A phenylalanine on a helix of the target, a YCII-related domain-containing protein from Actinomycetota, lay in the middle of the site considered here. A nanobody (VHH) of 126 residues was modelled against that surface and then altered by successive substitutions. All structures and outcomes were computed, so each change in binding is a prediction rather than a measurement.

Target sequence: MPQAGKSHLVIMFTVGPDDVAEGDRIFASHGEFMKGHPREGDVALLGYSVSKGPELSNPMDANSEPTGNTTFVVDEYYESPAGITRHWQDTTENWPEMSSSAPAWFAKATIVTLHNGTVVQAL

Starting nanobody: EVQLVESGGGLVQAGDSLRLSCTASGRIKNNDAVAWFRQAPGKEREFVSVILWSNGRTDYADSVRGRFSISADSAKNTVYLQMNSLKPEDTAVYYCAVGPALFPLALLRSSWYVHWGQGTQVTVSS

Predicted starting complex, target first:
């Protein structure tokens, strides 16, 4: 886990059941694309994961009924804000899905983002 | 589903102003961006301006910066493009488009936008 003071990009995508399989495909492609990001220096990618799970009817109650939707969470940690800037440049120029399936899938999702986070607590 | 209708185009002389409107039927989401693109005959569609629905942040192509202004009226579900100091090279069909405001540099690319209007013609004579 990255240390306090490092940069954090988080994007949460919630989609209906008919769109889960396309999400799986898109984020598999994204994972391959992310392997090209530098792992050292000021722009370094420090950590990357995509997780998914059911959306719950009451976000404050882990035992509440599922809504039927699925949430994907993209977590990206960087050495500094320069890593996030480089990520957007690389995504726009080098991730094939940007010019094909990704925009349409994103338009179906409910999205919450932390574009320019700073890690304030870490263990 | 979002449907977009542009209006306000016309024939004007160089130096004139025009205001384009783009009215959406259906919901524009908080995380959406609304953009104007334009296409002159024989040319590719080019970025003009964008506004983020959630916070009203804007950006412009260098060729129109300082002359064009984009704004939104969320109560009317409408985005405007105020075009001042028009030049013959501004002659084009102007299109309104909606897409996710997720990747900053993607907002300049027409391939990023999912919903498009039919376009409105702007002709600037010298």

Numbering runs sequentially along each chain and follows no antibody scheme. The phenylalanine was the target's F106, and the nanobody's CDR3 met it through P100, L102, F103 and W112. The same loop reached the target's helix bearing W88 and T92, while K29 of CDR1 hydrogen-bonded to the target backbone at A107 and A109. Each mutant was built from, and compared with, the best design so far, called the reference.

The first mutant combined L102F and S111G in CDR3, and predicted binding was weaker. The binder's L102 had rested against the target's I11, F13 and F106, while S111 only grazed the target's S99 and P103. The mutant could not be placed on the target with confidence. A phenyl ring may have crowded the leucine's space, or glycine may have loosened the loop, but the two effects could not be separated.

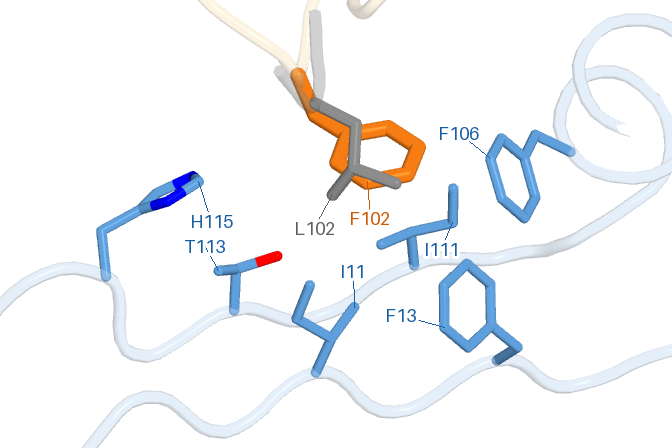
L102F beside the target's I11, F13 and F106, with the old side chain in gray, the new one in orange and target residues in blue. The close-ups each come from a single predicted structure, whose polar contacts are dashed; only those that persist from model to model count as bonds in the text.

With L105A, also in CDR3, predicted affinity was essentially unchanged. The leucine had lain against the target's Q89 and T92, whereas alanine made no lasting contact. That packing apparently contributed little, a reminder that a visible contact need not be an important one. The reference stayed as it was.

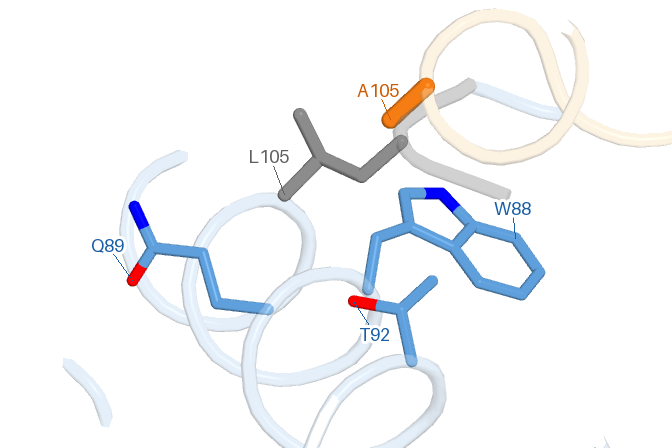
L105A with the target's W88, Q89 and T92.

F103W in CDR3 made the modelled interaction much stronger. The binder's phenylalanine had sat among the target's W88, T91, M98 and F106. Tryptophan kept all these partners and added a hydrogen bond to the target's T92, while the binder's W112 picked up the target's A102. An indole offers a broader hydrophobic face and an NH donor, which plausibly suited a greasy patch edged by threonines. This mutant became the reference.

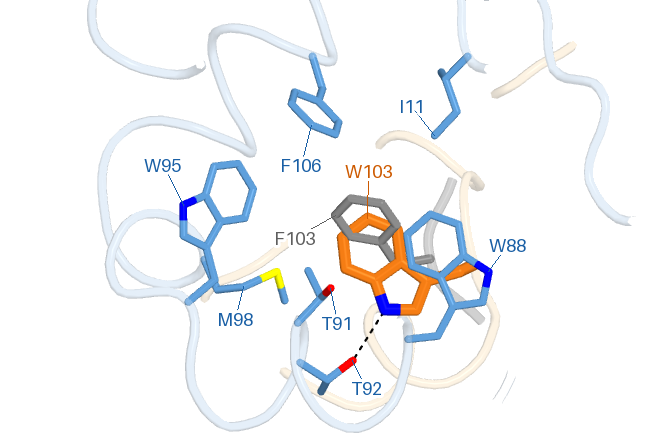
F103W among the target's W88, T91, T92, M98 and F106.

After W112I in CDR3, the modelled interface deteriorated. Tryptophan had spanned the target's M98, A102, P103 and F106, but isoleucine reached only P103. The binder also lost the contact of V114 with that proline and a backbone hydrogen bond from L102 to the target's H115. A new bond from the binder's S111 to the backbone of the target's M98 did not compensate. The compact side chain was probably too small to cover this surface.

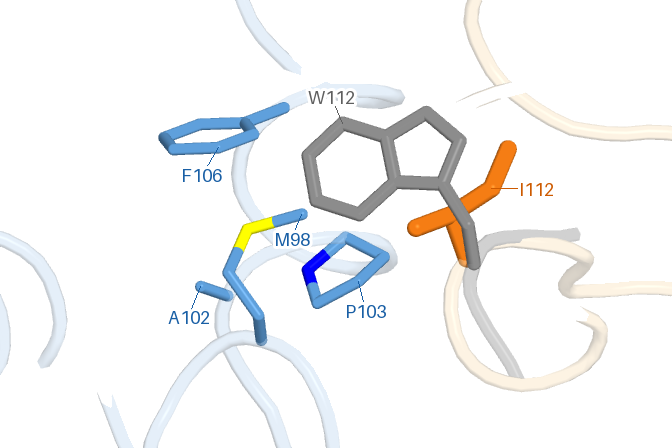
W112I against the target's M98, A102, P103 and F106.

The CDR3 mutant R109A was predicted to bind far more weakly. In the reference, the arginine lay along the target's T92 and hydrogen-bonded both to its backbone and to the target's S99. Alanine merely brushed the target's M98. Arginine pairs a long aliphatic stem with a hydrogen-bonding tip, and losing both likely accounted for the size of the drop.

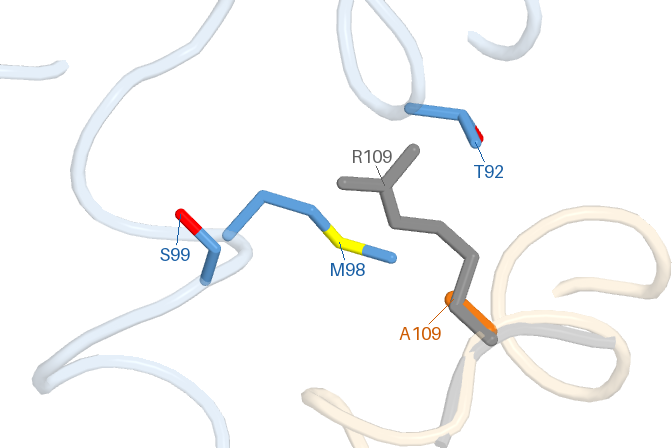
R109A near the target's T92, M98 and S99.

When L105R and W112F were made together, predicted affinity decreased sharply. The binder's L105 had contacted the target's Q89 and T92, and W112 had covered the surface around the target's M98 and F106. No reliable bound arrangement emerged, so there were no new contacts to inspect. Either the added charge or the smaller ring could have been responsible.

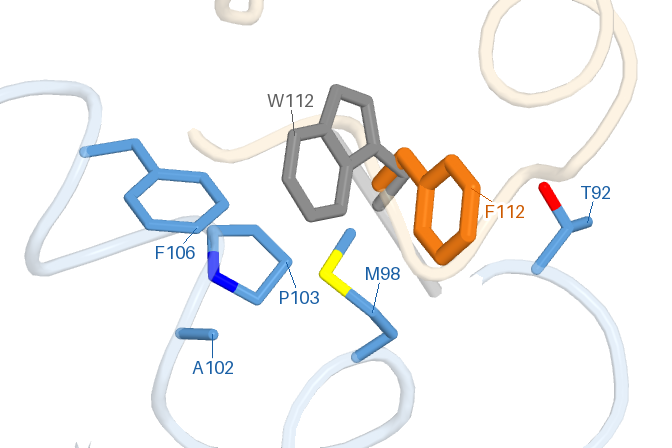
W112F with the target's M98, A102, P103 and F106.

D32L, a substitution in CDR1, strengthened the modelled interaction. Aspartate had found no steady partner, whereas leucine settled against the target's A107. Nearby, the binder's K29 gained a hydrogen bond to the backbone of the target's K108, and N31 gained bonds to the backbone of F106 and A107, although the binder's W112 let go of the target's A102. A nonpolar side chain suits an alanine's methyl group better than a carboxylate does, and it may have helped seat the whole loop. D32L joined F103W in the reference.

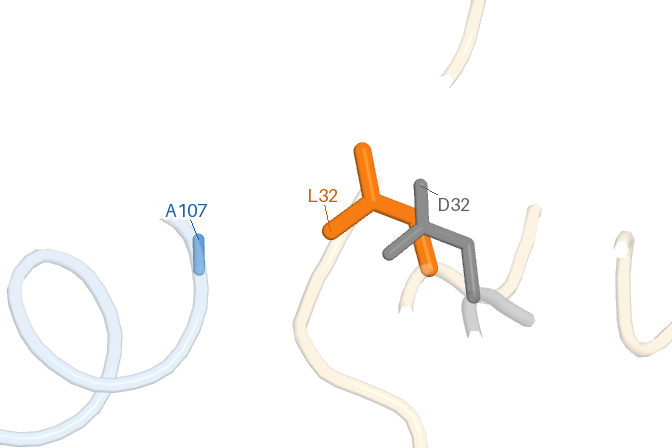
D32L next to the target's A107.

Pairing A101S with S111H in CDR3 gave weaker predicted binding. Neither alanine nor serine at binder position 101 held on to the target, and histidine at 111 leaned on the target's S99 just as serine did in the reference. The binder's N31 lost its bond to the backbone of the target's A107. Contacts at the substituted positions did not explain the decline, and neither substitution could be singled out.

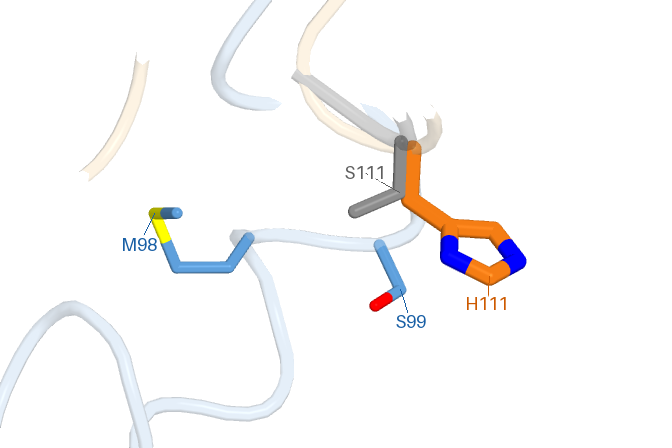
S111H beside the target's M98 and S99.

For L102P, the modelled interaction became much weaker. The leucine had packed against the target's I11, F13 and F106 while its backbone bonded to the target's H115, and the proline mutant had no dependable placement. Proline has little reach, lacks an amide hydrogen and restricts the backbone, any of which could have upset this part of CDR3.

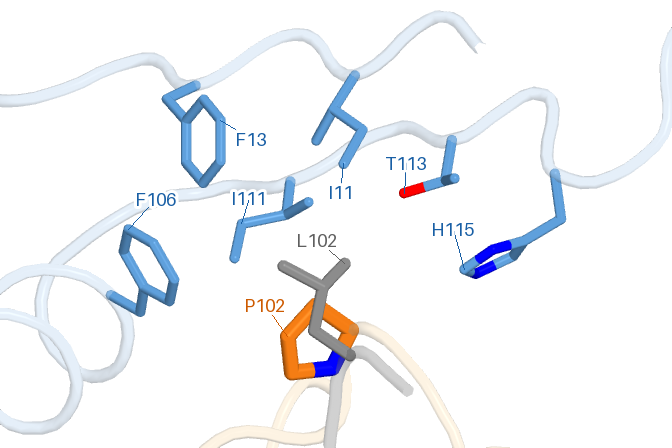
L102P with the target's I11, F13, F106 and H115.

L32D together with W103S caused a large decrease in predicted affinity. The substitutions removed the leucine that touched the target's A107 and the indole that engaged W88, T91, T92, M98 and F106, and no convincing complex was obtained. Because an earlier reference had been modelled well with aspartate at binder position 32, the collapse pointed mainly to W103S. Serine presumably could not fill the space of an aromatic ring.

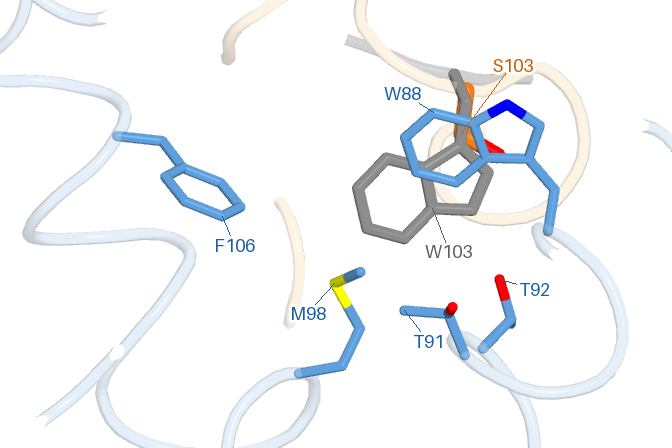
W103S among the target's W88, T91, T92, M98 and F106.

The modelled interface deteriorated greatly with L102V. Valine preserved the backbone hydrogen bond to the target's H115 but gave up the leucine's packing on I11, F13 and F106. The binder's N31 also lost its bonds to the target backbone at F106 and A107. Being hydrophobic was evidently not enough here, and a side chain one carbon shorter seemed unable to reach its partners.

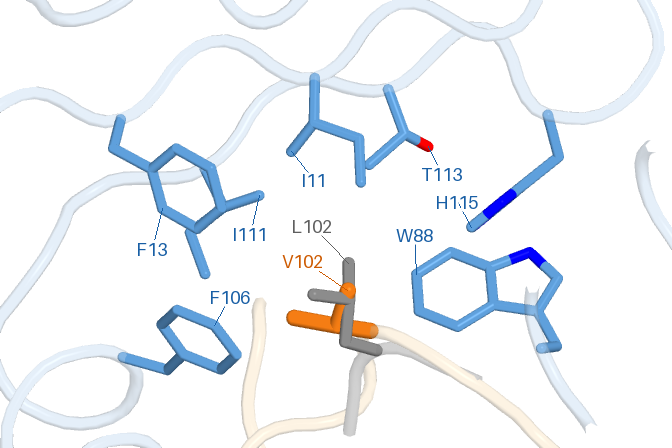
L102V facing the target's I11, F13, F106 and H115.

Predicted binding was far weaker for P100M in CDR3. The binder's proline had nestled against the target's P103, F106 and A107, while the methionine mutant could not be docked with any certainty. The compact, rigid ring may have both fitted this helical surface and shaped the loop in a way that a long, flexible chain could not.

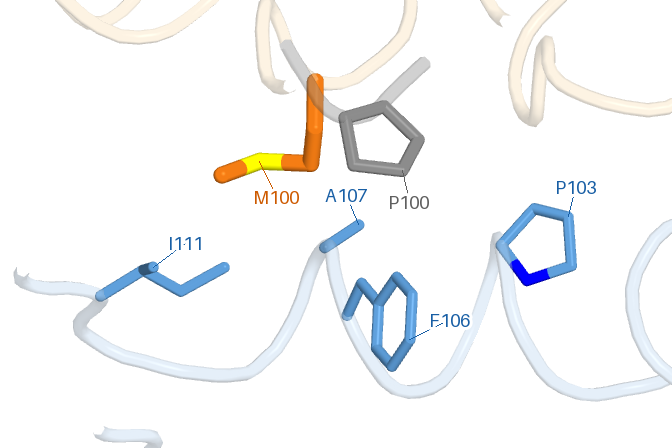
P100M against the target's P103, F106 and A107.

The double mutant L102F and L105G was predicted to bind much more weakly. The binder's L102 had faced the target's I11, F13 and F106, and L105 the target's Q89 and T92, but the mutant yielded no trustworthy complex. Since alanine had been tolerated at 105 and L102F had already appeared in a weakened mutant, suspicion fell on the phenylalanine. It was never tested alone, however, and glycine could also have destabilized the loop.

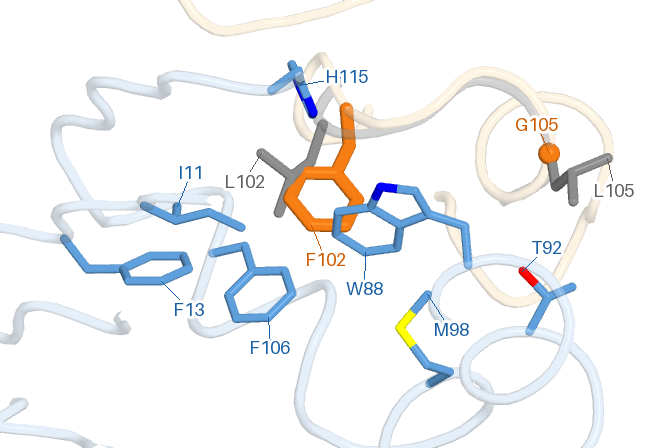
L102F and L105G with the target's I11, F13, W88, T92 and F106.

L105R on its own greatly weakened the modelled interaction. Where leucine had touched the target's Q89 and T92, arginine left the nanobody without a well-defined position. Given the neutral result with alanine, the likelier cause was the added length or charge rather than the lost packing. This substitution might also have sufficed to spoil the earlier pairing with W112F, whose own effect remained unknown.

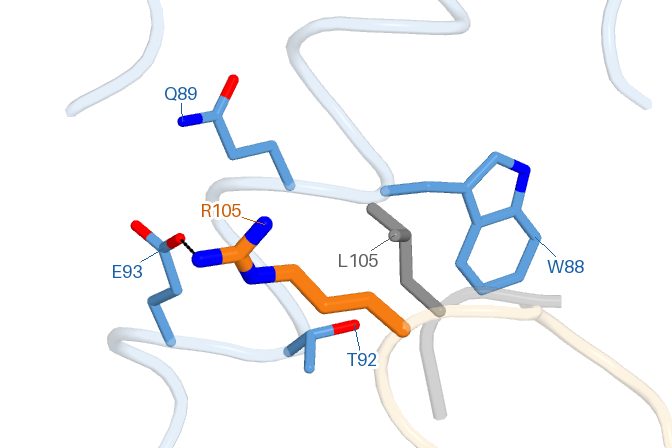
L105R near the target's W88, Q89, T92 and E93.

With L102I and S111D together, predicted affinity increased. Isoleucine kept the contact with the target's F106 and the backbone bond to H115, while exchanging I11 and F13 for the target's I111. The binder's D111 rested on the target's S99, as serine had. The binder's R109 gained packing on the target's M98, and W103 lost contact with F106. Isoleucine has the carbon that valine lacks, which may have let it reach the hydrophobic surface, but the gain could not be assigned to either substitution alone. Both were carried forward.

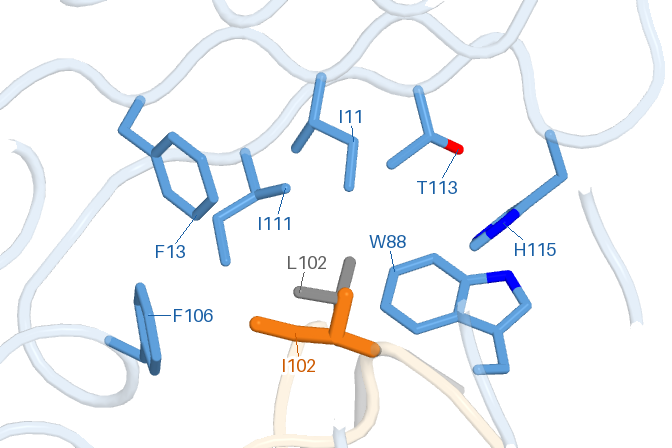
L102I among the target's I11, F13, F106, I111 and H115.

That mutant was the best design overall. It carried D32L, L102I, F103W and S111D, had a confidently modelled interface, and was predicted to bind far more tightly than the starting nanobody.

Final nanobody: EVQLVESGGGLVQAGDSLRLSCTASGRIKNNLAVAWFRQAPGKEREFVSVILWSNGRTDYADSVRGRFSISADSAKNTVYLQMNSLKPEDTAVYYCAVGPAIWPLALLRSDWYVHWGQGTQVTVSS

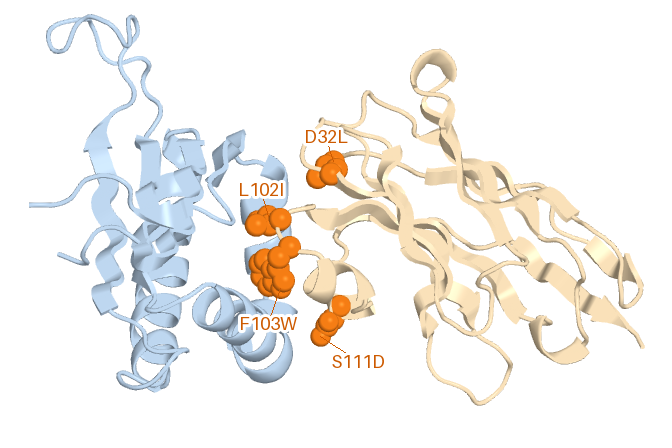
The final complex, with the target in pale blue, the binder in pale orange and the side chains that differ from the start as orange spheres.

Against this target, the predictions favored a CDR3 that covered the hydrophobic surface around the target's M98 and F106 and hydrogen-bonded along its edge. On the binder, that meant tryptophan at 103 for the target's W88, T91 and T92, a broad aromatic such as tryptophan at 112, and arginine at 109 to reach the target's T92. Proline suited binder position 100, and leucine or isoleucine suited 102, the latter tested only alongside D111. In CDR1, the predictions favored leucine at 32 against the target's A107, with K29 and N31 bonding to the neighboring target backbone.

Binder position 105 accepted leucine or alanine but not arginine. The models also argued against shrinking the side chains at binder positions 103, 109 and 112, against methionine at 100, and against valine, proline and probably phenylalanine at 102.